Biochemist: The target is a ubiquitin-like domain-containing protein from Caenorhabditis.

Target sequence: MQIVVRPISGIDFTLSVEDNQTVQELKENIKNKTGVPVDQMRLIHRGRQLSNETELGTRNFKELDIVFMLLRLLSCSKCPC

Starting minibinder: SDEFFSESSDKSAKKRMILKILRKVKKDLKKNGADKETIKSVFKALLEIIKKVLGLSAKIVKNIEEFFDQGEEEDANEQIDIFIEFFENVIKLQ

Structure prediction before any mutation:
Amino acid sequence: MQIVVRPISGIDFTLSVEDNQTVQELKENIKNKTGVPVDQMRLIHRGRQLSNETELGTRNFKELDIVFMLLRLLSCSKCPC
Amino acid sequence: SDEFFSESSDKSAKKRMILKILRKVKKDLKKNGADKETIKSVFKALLEIIKKVLGLSAKIVKNIEEFFDQGEEEDANEQIDIFIEFFENVIKLQ
């Protein structure tokens, strides 16, 4: 099935996903498309953050559901906060 | 009124001011035990202010509004945290 990944200020794109994939694997696929490192990436689906270990099949994804992609914010640019 | 120098300098100051307001709003909503409807109303009002102050594009405004409509989080504190992070992302990318 396909989902829509929506970056805050980028262009939406679709990814094919399977129920037995994890969110970690989804993030790896997004990294391959966008270059955003997995550890800087937060995915929000239906107002809930997706944890890396969650299997996509447990999230009840519908065809073309929107997954918002946020960047992990380091307010001081990688310095200790 | 939008000289390049003035607009660029103004925008950084506006972003800092809005991020400061977001931090205060976060604290006040959690301190007052705001319910989910109050939280959404506050962030919708903030969206209108931020839209005017930073000149958000119609696409970004639509994305924020769609994000509000998707909210299934039942924990009010988690909802506040998610909305704050979403807005911080929008602001920092301006």
């Amino acid at each position: 099935m396909q989902i829509v990944v929506r970056p805050i200020s980028g262009i939406d794109f679709t990814l094919s996903v399977e129920d037995n994939q994890t969110v970690q694997e989804l993030k790896e696929n997004i990294k391959n498309k966008t270059g955003v490192p997995v550890d800087q990436m937060r995915l929000i689906h239906r107002g809930r953050q997706l944890s890396n270990e969650t299997e996509l099949g447990t999230r009840n994804f519908k065809e073309l559901d929107i997954v918002f992609m946020l960047l992990r914010l380091l307010s001081c640019s990688k310095c200790p906060c | 009124s939008d000289e390049f120098f003035s607009e660029s300098s103004d925008k950084s100051a506006k972003k800092r001011m809005i991020l400061k307001i977001l931090r205060k709003v976060k604290k006040d909503l959690k301190k007052n035990g705001a319910d989910k409807e109050t939280i959404k109303s506050v962030f919708k009002a903030l969206l209108e202010i931020i839209k005017k102050v930073l000149g958000l594009s119609a696409k970004i405004v639509k994305n924020i509004e769609e994000f509000f409509d998707q909210g299934e989080e039942e924990d009010a504190n988690e909802q506040i945290d998610i909305f704050i992070e979403f807005f911080e992302n929008v602001i920092k990318l301006q």

Structural biologist: Every structure and outcome here is a computational prediction about the interface, not a measurement.

Biochemist: The first round is Asn63Tyr+Glu85Met. Binder Asn63 touches target Arg6, while Glu85 salt-bridges target Arg42 and touches Leu70. What happens?

Structural biologist: The modelled interface deteriorates. Tyr63 adds contacts with target Ile8 and Phe68, but binder Phe86 loses those same partners, so the ring may compete with it. Met85 also gives up the salt bridge.

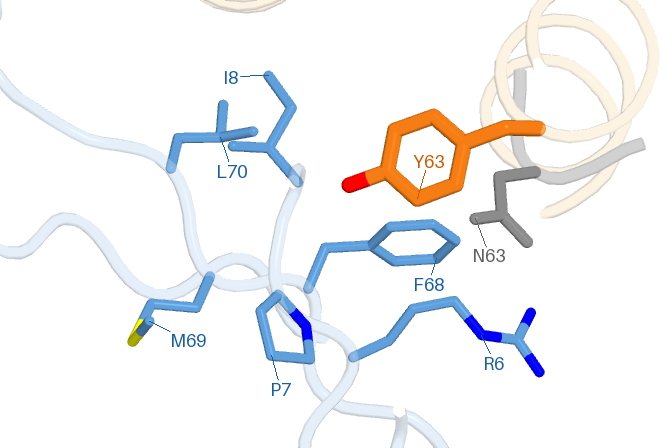
Asn63Tyr near target Arg6, Ile8 and Phe68, with the old side chain gray, the new one orange and target residues blue. These views use one predicted model apiece and draw its polar contacts as dashes; the text goes by what most predictions agree on, which may be fewer bonds.

Biochemist: What about Glu72Lys+Val90Leu? Glu72 lies against target Arg46, with a hydrogen bond between their backbones, and Val90 grazes target Ile8.

Structural biologist: A predicted loss, with no reliable placement of the binder. Lysine might repel the arginine, though either substitution could be responsible.

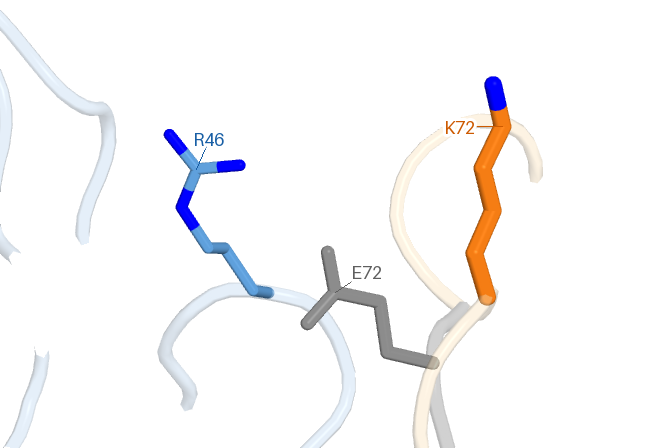
Glu72Lys with target Arg46.

Biochemist: And Asn89Gln? Asn89 touches target Leu70 and hydrogen-bonds to the Leu71 backbone.

Structural biologist: It is predicted to be harmful. Glutamine keeps both interactions and adds target Ile8, so the contacts don't explain why.

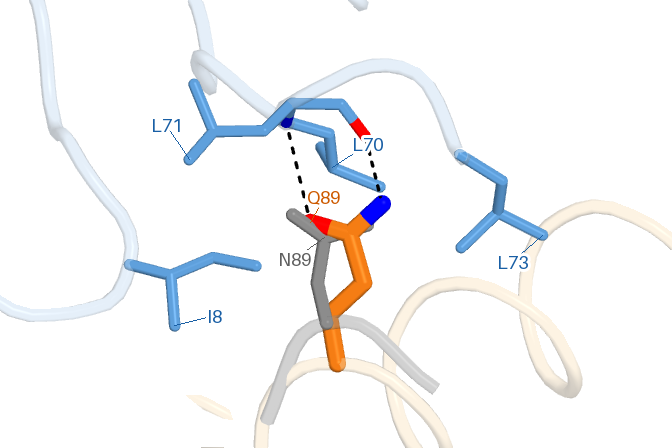
Asn89Gln among target Ile8, Leu70 and Leu71.

Biochemist: Then Asn89Ile+Leu93Gln, where Leu93 rests on target Ile8?

Structural biologist: Also a predicted loss, and the binder's position becomes uncertain. Isoleucine cannot make the side-chain hydrogen bond, and glutamine is a polar partner for Ile8; both may matter.

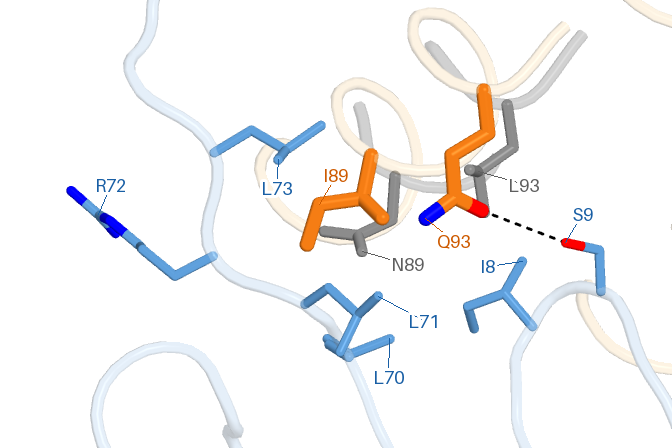
Asn89Ile+Leu93Gln with target Ile8, Leu70 and Leu71.

Biochemist: How does Glu73Lys+Glu85Phe fare? Glu73 skims target Arg46, Gly47 and Arg48, and Glu85 pairs with Arg42.

Structural biologist: The modelled interface deteriorates. Phe85 spreads over target Arg42, Leu70, Leu71 and Arg72, while Lys73 only brushes Gly47. Removing acids and adding a base probably suits this arginine-rich face poorly.

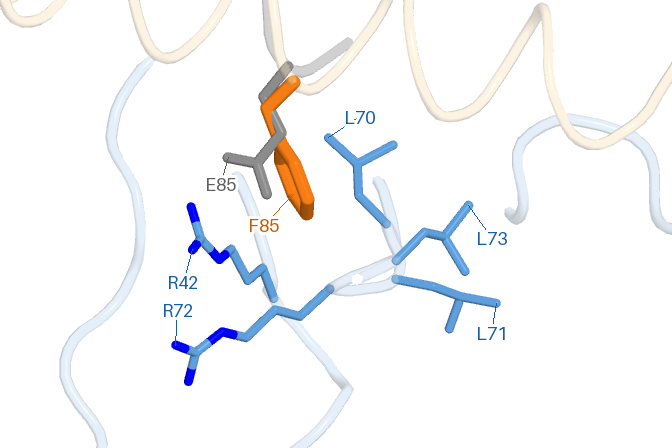
Glu85Phe beside target Arg42, Leu70, Leu71 and Arg72.

Biochemist: Suppose Glu85Asp shortens that partner of target Arg42.

Structural biologist: That is predicted to be harmless. Aspartate hardly reaches target Arg42 or Leu70, suggesting the salt bridge is dispensable.

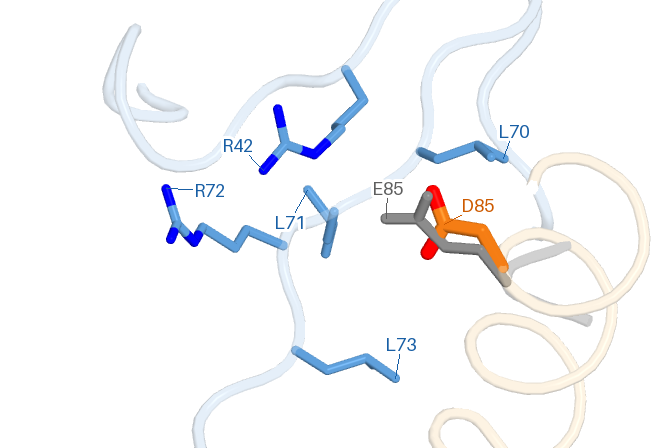
Glu85Asp near target Arg42 and Leu70.

Biochemist: What of Glu85Ala+Glu88Ile? Besides the Arg42 partner, it replaces a residue touching target Leu73.

Structural biologist: No real change is predicted. Ala85 makes only slight contact and Ile88 none that lasts, while binder Glu72 picks up target Gly47 and Leu93 picks up Ser9. Neither replaced acid seems essential, so the parent is still the starting design.

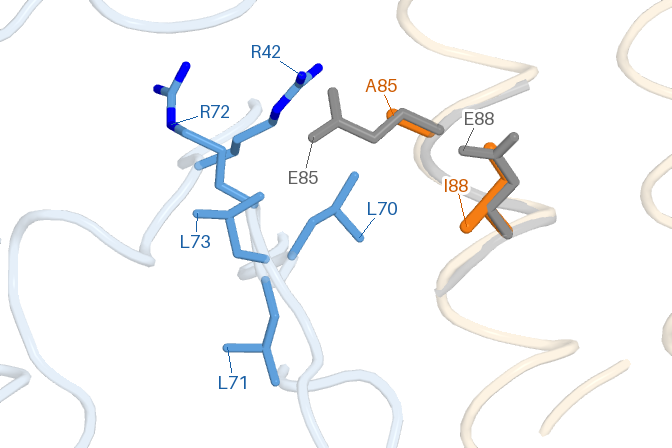
Glu85Ala+Glu88Ile near target Arg42, Leu70 and Leu73.

Biochemist: Next is Ala76Pro+Phe86Tyr. Ala76 has no lasting target contact, and Phe86 sits on target Ile8, Phe68 and Leu70.

Structural biologist: A predicted gain, and this becomes the parent. Tyr86 covers the same hydrophobic patch, and Pro76 stays clear of the target. Proline might steady the start of the fourth helix, or the added hydroxyl might suit the patch's edge, but the contacts don't say.

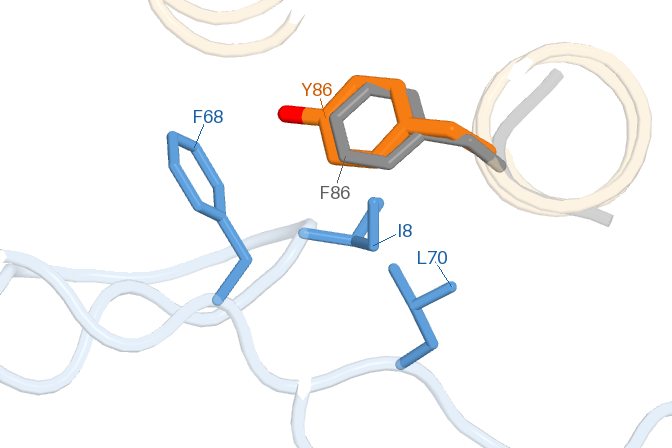
Phe86Tyr against target Ile8, Phe68 and Leu70.

Biochemist: And Gln70Leu+Glu85Ala? Binder Gln70 now touches target Phe68, and Glu85 still bridges to Arg42.

Structural biologist: The modelled interface improves, and both carry forward. Binder Leu70 keeps the Phe68 contact, while Ala85 largely withdraws from the target. Leucine plausibly suits the aromatic ring better, though it is never tested alone.

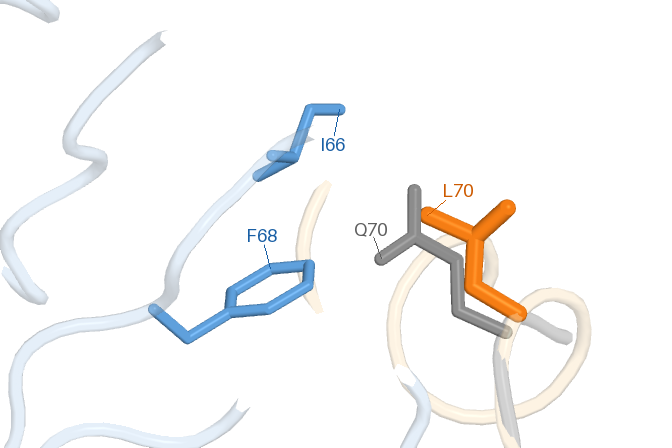
Gln70Leu beside target Ile66 and Phe68.

Biochemist: What does Gly71Ser do? That loop glycine just brushes target Arg46 and Gly47.

Structural biologist: It is predicted to be helpful and joins the parent. Serine's contacts are equally faint, so they offer no explanation; perhaps it makes the loop less flexible.

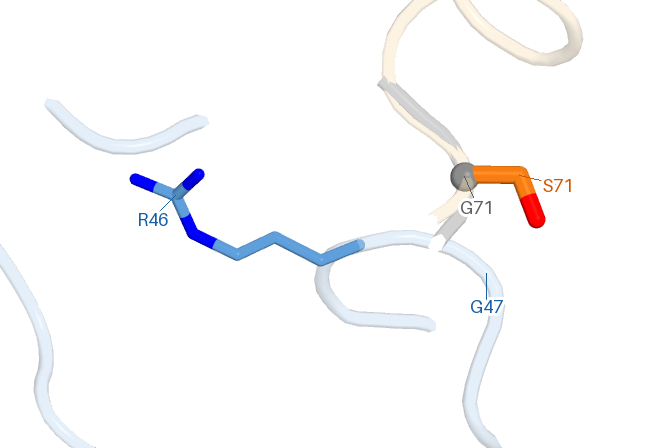
Gly71Ser near target Arg46 and Gly47.

Biochemist: Now Leu70Trp+Ile82Tyr. These binder residues rest on target Phe68 and Ile44, respectively.

Structural biologist: A large predicted loss. Trp70 trades Phe68 for target Ile66. Tyr82 keeps Ile44, extends along target Gly47 to Gln49 and hydrogen-bonds to the Gln49 backbone. Binder Leu93 gains target Leu71, but Glu72 loses a hydrogen bond the parent makes to target Arg48. The bulky rings may displace the loop.

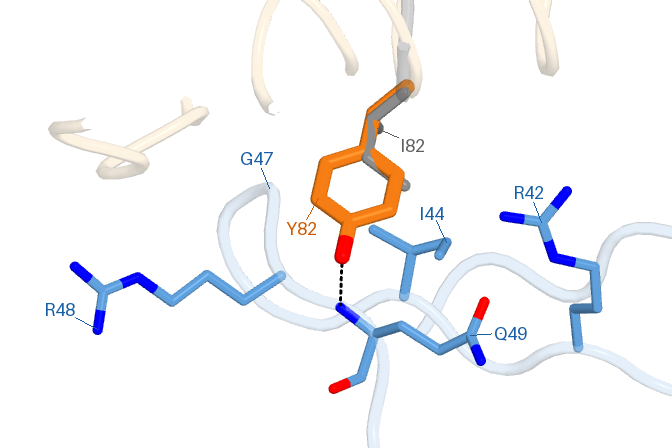
Ile82Tyr among target Ile44, Gly47, Arg48 and Gln49.

Biochemist: How about Ser71Thr+Ile82Gln, changing the light touch on target Arg46 and Gly47 and the packing on Ile44?

Structural biologist: The pair is predicted to be harmful. Thr71 makes the same slight contacts, whereas Gln82 only skims target Ile44, Gly47 and Gln49. Weaker hydrophobic packing is a likely cause.

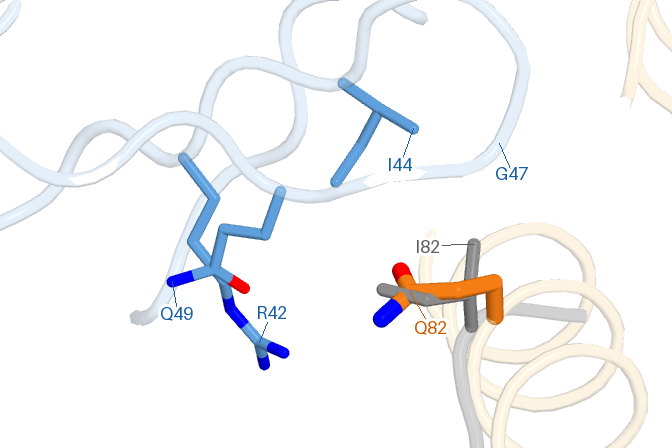
Ile82Gln near target Ile44, Gly47 and Gln49.

Biochemist: And Phe67Leu+Ala85Arg? Phe67 spans target Ile44 and Phe68, while Ala85 scarcely reaches target Arg42 and Leu70.

Structural biologist: The modelled interface deteriorates. Leu67 holds Phe68 but loses Ile44. Arg85 hydrogen-bonds to target Gln49, yet puts its positive charge against Arg42. Lost packing and repulsion could each contribute.

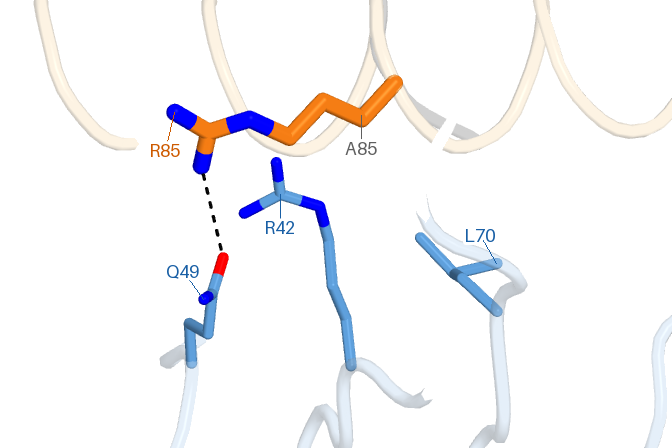
Ala85Arg beside target Arg42 and Gln49.

Biochemist: What about Ser6Ile, in the binder's first helix, with no stable target contact?

Structural biologist: It is predicted to be harmless. Isoleucine finds no partner either, and the parent stays as it is.

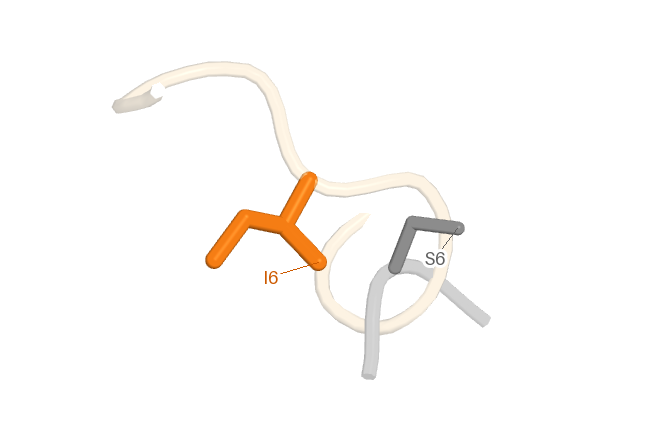
Ser6Ile, with the old binder laid onto the new pose and no target residue close enough to draw.

Biochemist: Then Leu70Trp+Glu72Val? Binder Leu70 touches target Phe68. In this parent, Glu72 has a salt bridge and a backbone hydrogen bond with target Arg46, plus a backbone hydrogen bond to Arg48.

Structural biologist: The modelled interface deteriorates sharply. Trp70 contacts target Arg46, Asp65, Ile66 and Phe68, but Val72 merely leans on Arg46. Binder Asn63 also loses its hydrogen bond to target Arg6, and Glu73 slips off Arg48. The extra packing apparently cannot replace the polar network.

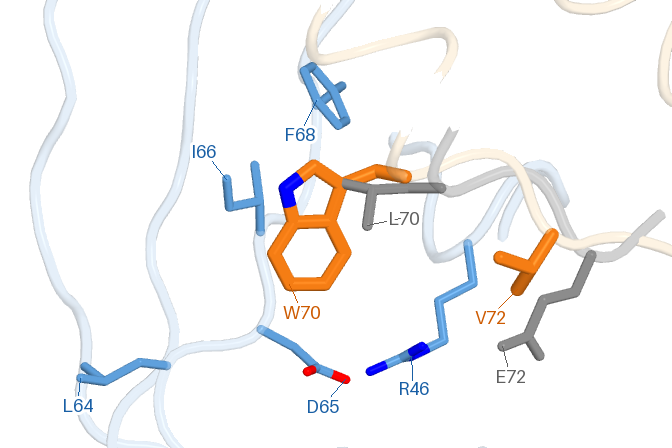
Leu70Trp+Glu72Val with target Arg46, Asp65, Ile66 and Phe68.

Biochemist: And Glu72Trp alone, at that same link to target Arg46 and Arg48?

Structural biologist: A large predicted loss. Trp72 lies on target Ile44 and Gly47, and the glutamate's bonds disappear. Neighbouring binder residues find new contacts, but Tyr86, Asn89 and Val90 lose target Phe68, Leu70 and Ile8, respectively. Glu72 seems to help position the whole interface.

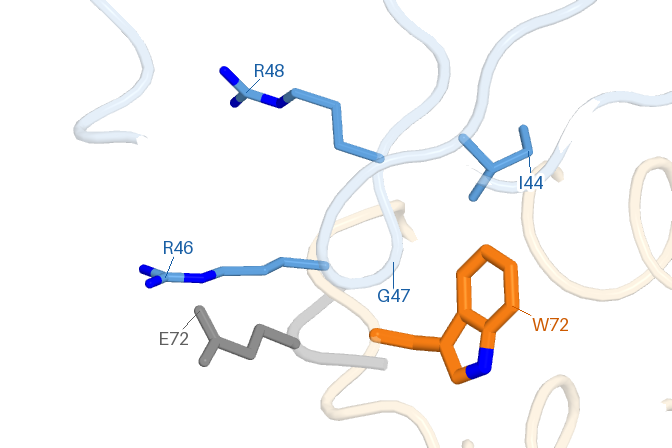
Glu72Trp among target Ile44, Arg46, Gly47 and Arg48.

Biochemist: What does Ile21Leu do? Binder Ile21 has no persistent contact with the target.

Structural biologist: The prediction is essentially unchanged. Leucine also stays off the interface, and it is not carried forward.

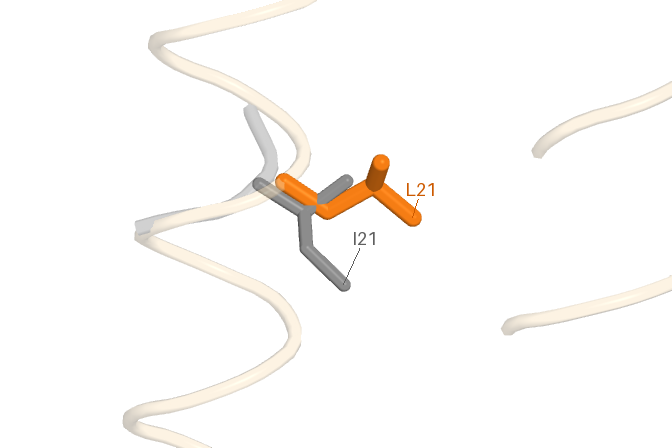
Ile21Leu, with no target residue near enough to draw.

Biochemist: Which design is best overall?

Structural biologist: The one carrying Gln70Leu+Gly71Ser+Ala76Pro+Glu85Ala+Phe86Tyr. Its interface is confidently modelled and predicted to be far better than the starting one.

Final sequence: SDEFFSESSDKSAKKRMILKILRKVKKDLKKNGADKETIKSVFKALLEIIKKVLGLSAKIVKNIEEFFDLSEEEDPNEQIDIFIAYFENVIKLQ

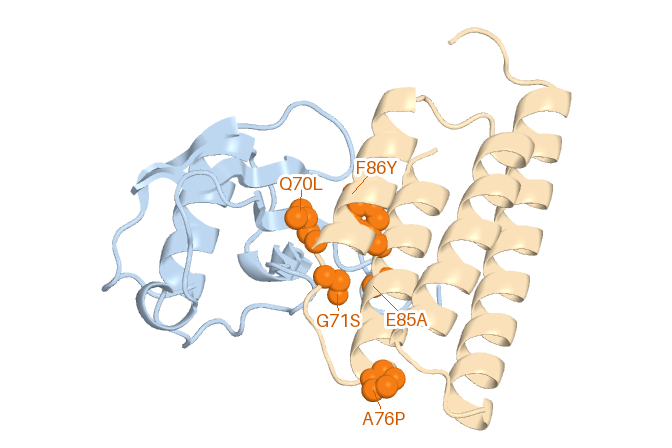
The final complex, with the target pale blue, the binder pale orange and side chains that differ from the start as orange spheres.

Biochemist: So what does this target want from a binder?

Structural biologist: The predictions favor hydrophobic cover for target Ile8, Ile44, Phe68 and Leu70. In the binder, that means aromatic rings at 67 and 86, and aliphatic side chains at 70, 82, 90 and 93.

Around that patch, they favor polar partners. Binder Glu72 has the clearest support, pairing with target Arg46, while Glu73 pairs with Arg48. Asn63 and Glu66 meet target Arg6, and Asn89, preferred over glutamine, bonds to the target's Leu71 backbone. Serine is favored over glycine at binder position 71, and 85 can be small.

They disfavor tryptophan at 72. On the weaker evidence of paired substitutions, they also disfavor tryptophan at 70, tyrosine or glutamine at 82, and positive charges facing the target's arginines. Extra contacts alone are a poor guide, especially when they cost existing ones.